# Reading a minibinder interface on an ABM domain protein

The target is an ABM domain-containing protein from Actinomycetes. Its binding site is a mostly helical surface, where small and aliphatic side chains lie among charged ones.

Target sequence: MHARSITFMGDPSRLAAGIDYVRDDVMPMLDAIEGCLGMSMLADPETGQVIVTSSWRSAEDLDASDRLLTGSRARAAEIMGAPPEAAVWEVAVMHRDHRAAAGSCCRVTWLRLNHTDVGRGVELYRTALLPAMAELPGFCSASLLVDRRAGRACSTTTYDSRAAMESSRDRSWAIRDAGVRESGVDVMDVAEFDLVLAHLHLPELV

Starting sequence of the 68-residue minibinder: SRSLGRSSLSVAFVIFFIFAAFRAQGDSEETRRFERRLASRFFAEEEREEMFRLVDEGDVEAFRRRFA

Here is the predicted structure of the unmutated complex.
């Protein structure tokens, strides 16, 4: 499983139009592309930062989709008032306790891998960090995206509400700190978002 | 639940430091509830008293020897 993320450092005043375009035009386009497993849109209404992520059955399906999406990316950039920044990922971990509902929120952590053993880090995440995060009240889902060539990773944790996400901050920090200390990766940034769109093609994702 | 006896050394250290951090974060009912759920995931009922004692004493090496 592979993912492409498109980041816009946009304008808060343009966010509603951006959400409408992604929902009404981009989401149906992704539904029609072979190998697309789903998509999500994260937005921070205070900063205007947006992350649109699509998931793909294979690296080949992801690569083949790129030229089909060039026009929609350019249009989204025009609407949001910012250039698109693309990244491609391997989906190392994906865990869903339940489907996201209206009002769901996400915390995203960006990591630098520092030539560490990526396989060991992924296993540590799966066996220690994820079980601890899954016990946080209002936990919905978690993912770990990895780019081995660029030496970077991205962890996303979804909660049922902003209150749940905010109340989890101290415990989430403690879990992350334990994992970072043992794996030797660096935290580059942490940001919190509304989950404004979520769409899955497969009826039974785990 | 069962002991961490087959867990890697790295997993044991991470679990020790997660529990140590939570026991330092205060005594809210939410934190206690979370701590109980997490302990049941990693440790058998008969192991939990010893596990918390070693965490409270800060003895990471004894924790590793007993549970890793």
């Amino acid at each position: 499983m592979h993912a492409r993320s498109i980041t816009f450092m946009g304008d808060p005043s343009r966010l509603a139009a951006g959400i409408d375009y992604v929902r009404d035009d981009v989401m149906p386009m992704l539904d029609a592309i072979e190998g697309c497993l789903g998509m999500s849109m994260l937005a921070d209404p205070e900063t205007g930062q947006v992350i649109v992520t699509s998931s793909w059955r294979s690296a080949e399906d992801l690569d083949a989709s790129d030229r089909l999406l060039t026009g929609s990316r350019a249009r989204a950039a025009e609407i949001m008032g910012a250039p698109p920044e693309a990244a491609v990922w391997e989906v190392a971990v994906m865990h869903r306790d339940h489907r996201a509902a209206a009002g769901s929120c996400c915390r995203v952590t960006w990591l630098r891998l520092n030539h560490t053993d990526v396989g060991r880090g992924v296993e540590l995440y799966r066996t220690a960090l994820l079980p601890a995060m899954a016990e946080l009240p209002g936990f919905c889902s978690a993912s770990l995206l990895v780019d081995r060539r660029a030496g970077r990773a991205c962890s996303t944790t979804t909660y049922d509400s902003r209150a749940a996400m905010e109340s989890s901050r101290d415990r989430s920090w403690a879990i992350r700190d334990a994992g970072v200390r043992e794996s030797g990766v660096d935290v580059m940034d942490v940001a919190e978002f509304d989950l404004v769109l979520a769409h899955l093609h497969l009826p039974e994702l785990v | 639940s069962r002991s961490l006896g087959r867990s890697s050394l790295s997993v044991a250290f991470v679990i020790f430091f997660i529990f140590a951090a939570f026991r330092a974060q205060g005594d809210s009912e939410e934190t206690r509830r979370f701590e109980r759920r997490l302990a049941s995931r990693f440790f058998a009922e008969e192991e939990r008293e010893e596990m918390f004692r070693l965490v409270d004493e800060g003895d990471v090496e004894a924790f590793r020897r007993r549970f890793a």

All structures and outcomes here are computed, and none has been checked by experiment.

The site's nonpolar residues include Leu124, Ala128, Pro131, Ala132, Ala174, Ile175 and Ala178, while Arg120, Glu135, Asp170, Arg171 and Glu182 supply charge. The binder lays its first two helices across this surface. Below, residues numbered above 100 belong to the target, and all others to the binder. Each round makes one or two replacements in the working design, the best so far, and is judged against it.

## Helix 1 and the far end of helix 2

Round 1 changes Val11 to His in helix 1, and the variant ranks about level with the starting design. Valine only grazes the target's Leu124, Thr127 and Ala128, and histidine makes similarly faint contact with Leu124 and Thr127. The binder's Ser10 and Ile18 pick up some packing, without evident benefit. Valine stays.

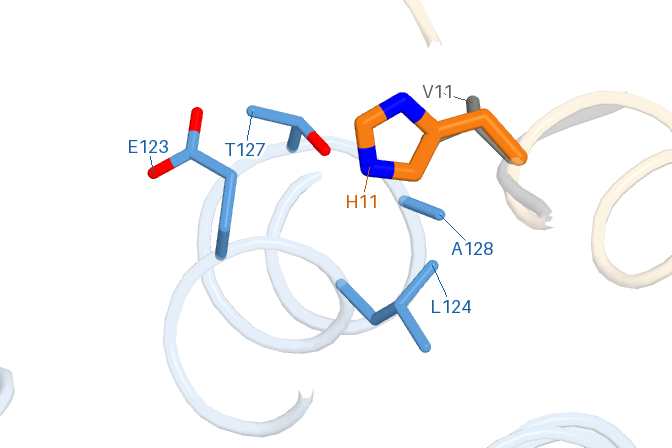
Val11 to His beside target Leu124, Thr127 and Ala128, with the old side chain in gray, the new one in orange and target residues in blue. Only one of the repeated predictions is pictured each time, with dashes for its possible hydrogen bonds; the text follows the consensus of the predictions, so the two can differ.

Round 2 takes Phe42 to Thr in helix 2 and is predicted to impair binding severely. The phenyl ring rests against the target's Pro131, a common pairing in which an aromatic face covers the proline ring. With threonine, the binder can no longer be placed reliably on the target. A short, polar side chain probably cannot cover that surface, so Phe42 is kept.

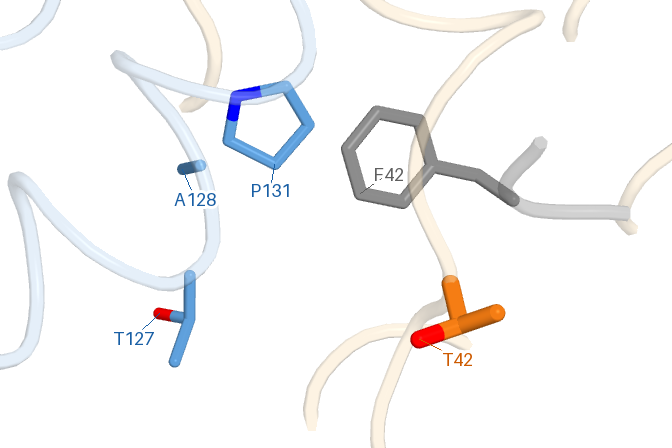
Phe42 to Thr, overlaid on the earlier design's pose, near target Thr127, Ala128 and Pro131.

Round 3 pairs Ser10 to Asp with Gln25 to Arg, at opposite ends of helix 1, and is roughly equivalent by the score. Ser10 hydrogen-bonds to the target's Arg120 and Glu182. Aspartate forms a salt bridge with Arg120 but also brings a negative charge close to Glu182. Arg25 trades a hydrogen bond to the backbone of Asp170 for a salt bridge with that residue, while the binder's Arg37 ends up near the like-charged Arg171. Attractions and repulsions may cancel, and neither replacement is kept.

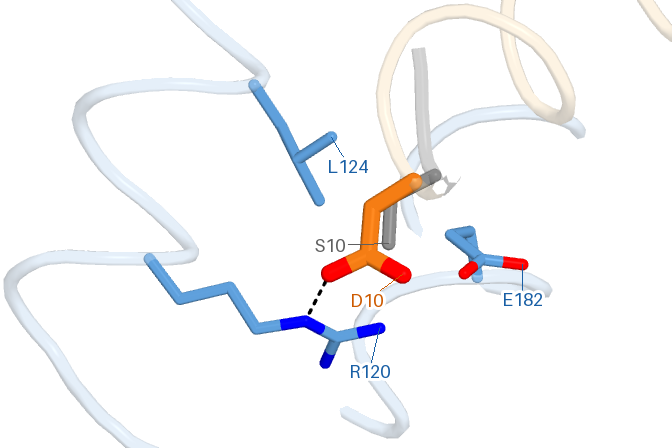
Ser10 to Asp with target Arg120, Leu124 and Glu182.

In round 4, Ser10 to Lys leaves predicted binding essentially unchanged. Lysine gives up serine's hydrogen bonds and instead bonds to the backbone of the target's Glu182, while Phe17 and Ile18 gain packing. Position 10 seems to accommodate quite different polar side chains. Serine remains.

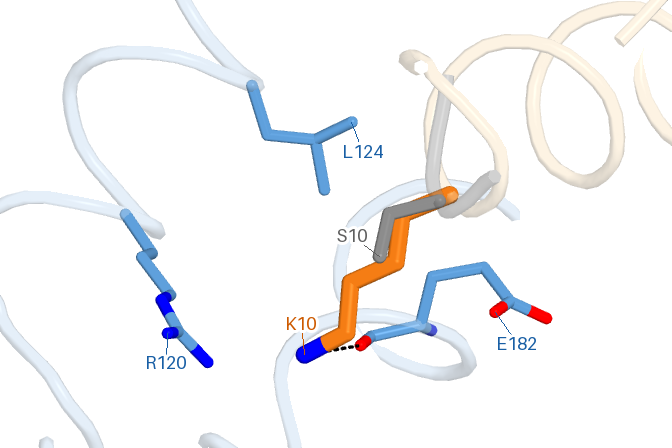
Ser10 to Lys with target Arg120, Leu124 and Glu182.

Round 5, Gln25 to Asp, ranks much the same as the working design. The shorter aspartate loses the hydrogen bond to the backbone of the target's Asp170 and finds no lasting partner. That bond apparently contributes little, although Gln25 stays.

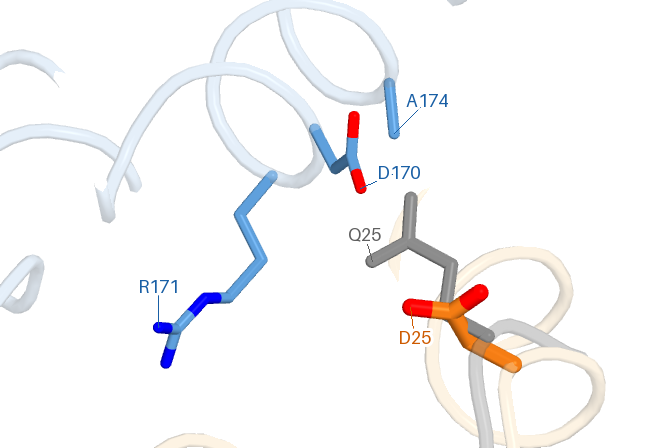
Gln25 to Asp near target Asp170, Arg171 and Ala174.

## The middle of the interface

Round 6 changes Val14 to Ile, with no clear difference by the score. From helix 1, valine nestles among the target's Leu124, Ala128, Ala178 and Glu182. Isoleucine keeps these neighbors and also reaches Gly179. This largely nonpolar patch appears to have room for an extra carbon without rewarding it, and valine is retained.

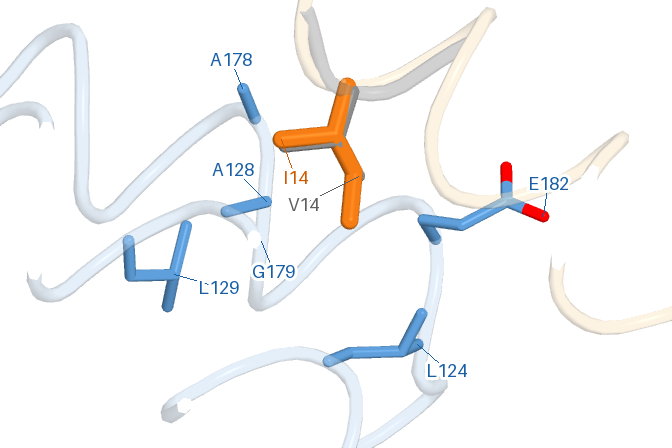
Val14 to Ile among target Leu124, Ala128, Ala178, Gly179 and Glu182.

Round 7 combines Phe22 to Ile in helix 1 with Phe34 to Arg in helix 2, and ranks far worse. In the working design, Phe22 lies against the target's Arg171, Ala174 and Ile175, and Phe34 against Glu135, Leu136 and Arg171. The variant yields no dependable model of the complex and is dropped. Losing both rings may strip away too much packing, and Arg34 could repel Arg171, but the two replacements cannot be judged separately here.

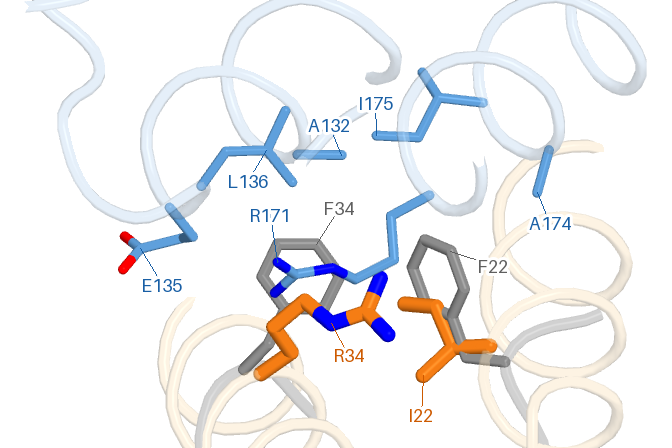
Phe22 to Ile and Phe34 to Arg, overlaid on the earlier design's pose, with target Glu135, Leu136, Arg171, Ala174 and Ile175.

Round 8 makes Ser10 to Tyr and Val14 to Glu, a pair that is greatly inferior by the score. The binder's placement becomes uncertain, so only the old contacts offer clues. Glutamate would put a charge into valine's nonpolar patch, next to the target's acidic Glu182, and tyrosine might crowd the spot where serine meets Arg120. Either could be responsible, and neither is carried forward.

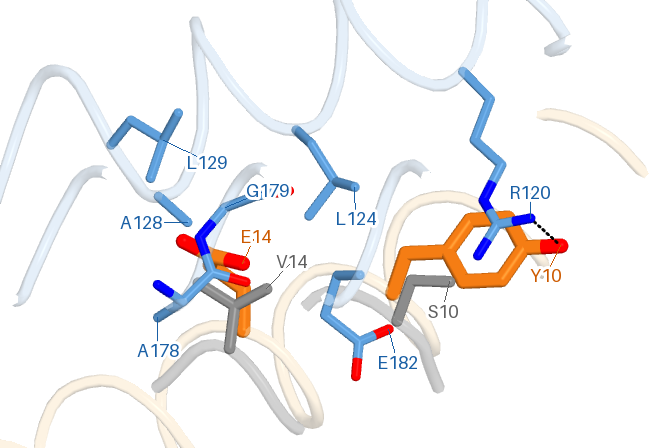
Ser10 to Tyr and Val14 to Glu with target Arg120, Leu124, Ala128, Ala178 and Glu182.

## Along the target helix from Asp170 to Glu182

Round 9 changes Thr31 to Asn in helix 2 and is predicted to improve binding greatly. Threonine has no steady partner on the target, and asparagine only brushes Arg171. More changes along helix 1, where Val11 settles against Ala128 and Phe17 against Ala178 and Arg181, while Ser10 lets go of Glu182 and Phe22 of Ile175. The direct contact hardly explains so large a gain, which may come from a shift in how the binder sits. Asn31 enters the working design.

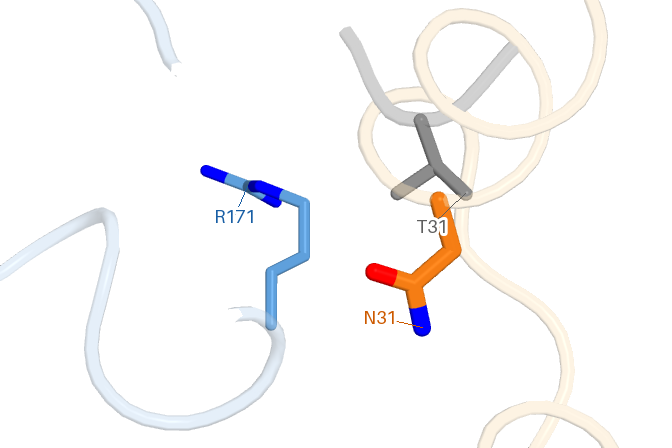
Thr31 to Asn beside target Arg171.

In round 10, Phe17 to Asp ranks far worse than this new working design. The ring in helix 1 covers the target's Ala178 and Arg181, and with aspartate no trustworthy bound arrangement emerges. Although an acid could in principle pair with Arg181, the result suggests that nonpolar bulk matters more here. Phe17 stays.

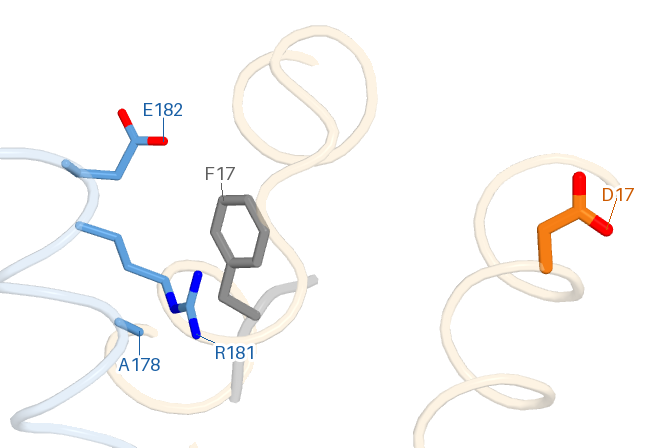
Phe17 to Asp, overlaid on the earlier design's pose, near target Ala178, Arg181 and Glu182.

Round 11 takes Ala21 to Phe, one turn further along, and is inferior by the score. Alanine fits against the target's Trp173 and Ala174, whereas phenylalanine keeps only Ala174. Ser10 regains Glu182 and Glu30 leans on Arg171, but Val11 and Phe17 lose their recently acquired packing. The larger side chain plausibly nudges helix 1 out of position, and alanine is kept.

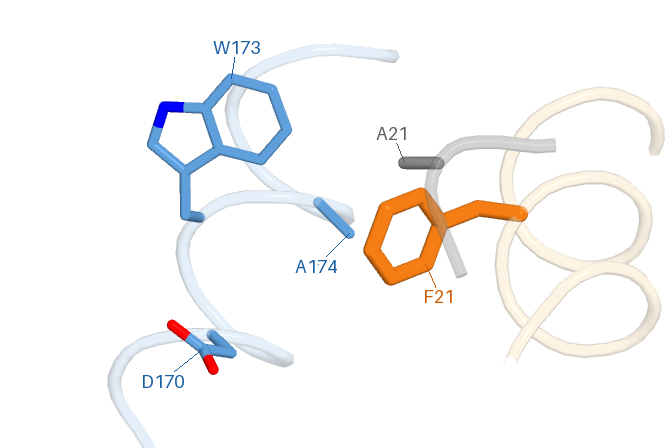
Ala21 to Phe with target Asp170, Trp173 and Ala174.

## The contact face and its surroundings

Round 12 changes Arg36 to Glu in helix 2 and is predicted to impair binding sharply. Neither side chain holds a contact with the target, so there is no direct explanation. Elsewhere, Val11, Phe17 and Ile18 lose packing against target alanines, while Ser10 and Phe22 recover earlier contacts. Reversing the charge might disturb the binder's own structure or its longer-range attraction to the target. Arg36 remains.

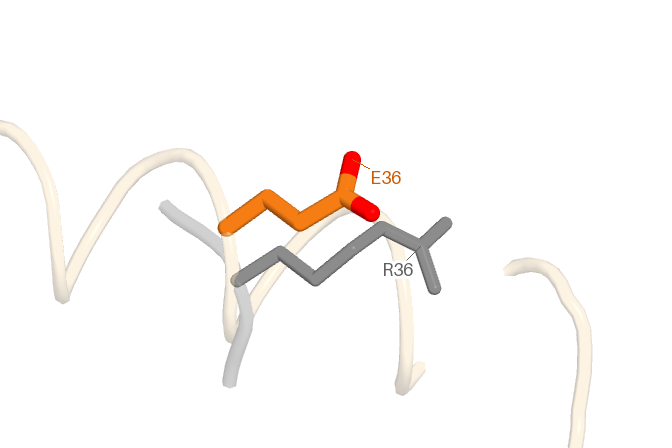
Arg36 to Glu, with no target residue near enough to be drawn.

Round 13, Phe22 to Val, ranks better. The ring presses on the target's Arg171 and Ala174, which valine only skims. Ser10 renews its hydrogen bond to Glu182, while Phe17 and Ile18 shed some packing and Arg37 loses a hydrogen bond to the backbone of Glu135. These contacts do not readily account for the gain, though a smaller side chain may relieve crowding. Val22 joins Asn31 in the working design.

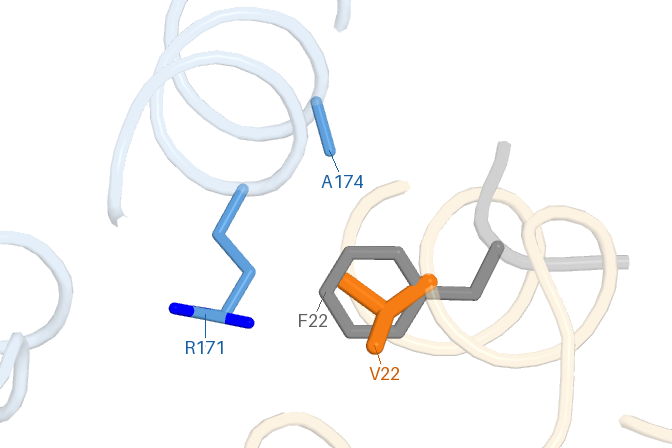
Phe22 to Val beside target Arg171 and Ala174.

Round 14 changes Val60 to Leu in helix 4, and the ranking hardly moves. Neither residue engages the target, so a conservative exchange here plausibly has little to alter. Valine stays.

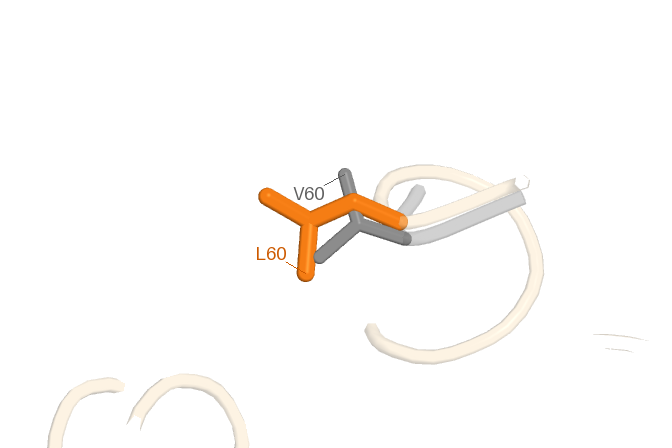
Val60 to Leu, with no target residue within drawing range.

Round 15 joins Ile18 to Val in helix 1 with Leu38 to Ser in helix 2, and is far inferior by the score. Valine preserves isoleucine's contact with the target's Ile175. Leucine sits against Ala132, whereas serine scarcely reaches Ala132 or Glu135. New packing between Phe42 and Ala128 does not compensate. Lost nonpolar bulk is a likely cause, but both side chains shrink, so its source is unresolved. The pair is discarded.

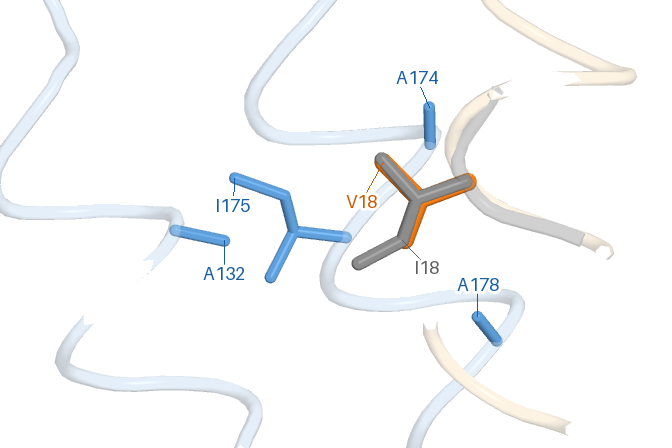
Ile18 to Val among target Ala132, Ala174, Ile175 and Ala178.

## The edges near Glu182 and Arg171

Round 16 makes Ser7 to Leu and Phe13 to Thr, and the variant is superior by the score. Position 7, in the loop before helix 1, has no lasting target contact in either form. At position 13, threonine lies against the target's Glu182 just as phenylalanine does. The contacts leave the improvement unexplained, and neither replacement can take the credit alone. Both pass into the working design.

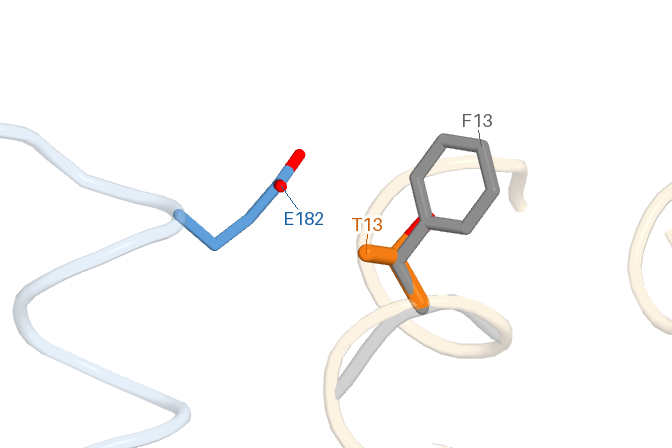
Phe13 to Thr beside target Glu182.

In round 17, Ser10 to His with Val22 to Tyr is predicted to impair binding greatly. Histidine keeps the hydrogen bonds to the target's Arg120 and Glu182 and adds packing against Arg120. Tyrosine presses on Arg171 and Ala174, but nearby Ala21 loses its packing with Ala174, and Gln25 with Asp170. Crowding at position 22 would agree with valine outranking phenylalanine there, although histidine may contribute too. Neither is kept.

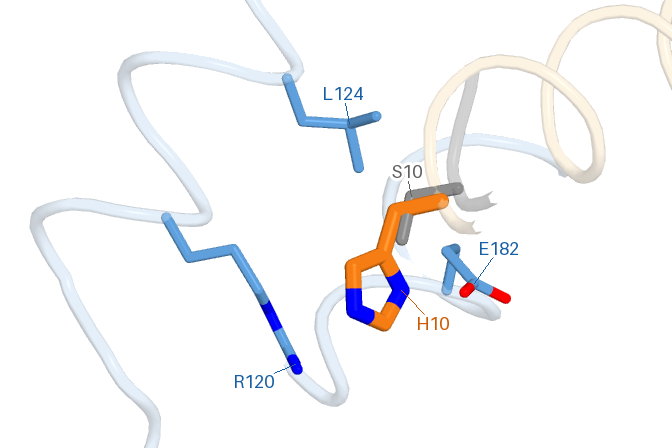
Ser10 to His with target Arg120, Leu124 and Glu182.

Round 18 combines Glu30 to Ser with Asn31 to Trp in helix 2, and ranks far worse. In the working design, both residues hold the target's Arg171, Glu30 through a salt bridge and Asn31, by now, through a hydrogen bond. Serine makes only glancing contact with the arginine, and tryptophan lies against Asp170 and Arg171 without that bond. Val14, Leu38 and Phe42 gain packing, while Val11, Ala21 and Gln25 lose contacts. Arg171 seems better served by polar partners than by bulk, though the two effects are not separated. The working design stands.

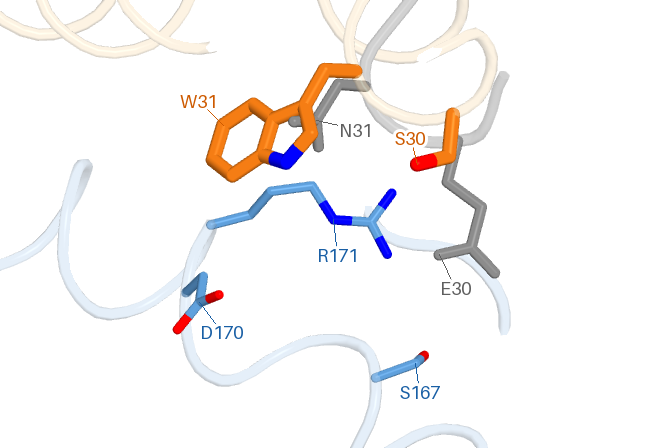
Glu30 to Ser and Asn31 to Trp with target Ser167, Asp170 and Arg171.

## The whole interface

The best design overall is the one from round 16, which carries Ser7 to Leu, Phe13 to Thr, Phe22 to Val and Thr31 to Asn. It ranks far better than the start, and its interface is predicted with confidence.

Final sequence: SRSLGRLSLSVATVIFFIFAAVRAQGDSEENRRFERRLASRFFAEEEREEMFRLVDEGDVEAFRRRFA

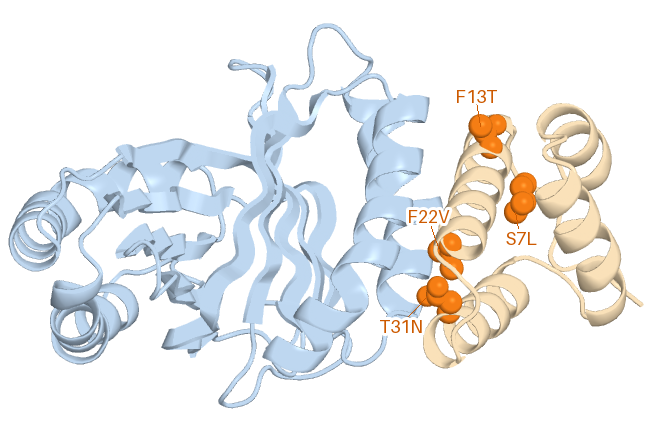
The final complex, with the target in pale blue, the binder in pale orange and side chains that differ from the start as orange spheres.

The predictions favor a nonpolar face spread over two binder helices. On helix 1, this means valine or isoleucine at position 14 between the target's Leu124 and Ala178, Phe17 over Ala178, Ile18 on Ile175 and a small Ala21 against Ala174. On helix 2, Phe34 and Leu38 cover the region around Ala132, and Phe42 rests on Pro131. Single replacements support Phe17, Ala21 and Phe42 directly, whereas the need for nonpolar bulk at 14, 18, 34 and 38 is inferred from paired changes.

Around that face, the favored design meets target charges with polar partners: Glu30 and Asn31 for Arg171, and Arg37 and Arg41, which no round varies, for Glu135. Positions 10 and 25 tolerate several polar side chains, and position 22 does better with a compact valine than with phenylalanine.

For predicted binding, the changes to avoid are small polar or charged residues in the nonpolar face, large rings at 21 and 22, trading away the polar pair at 30 and 31, and glutamate in place of Arg36, even though that position makes no steady contact with the target.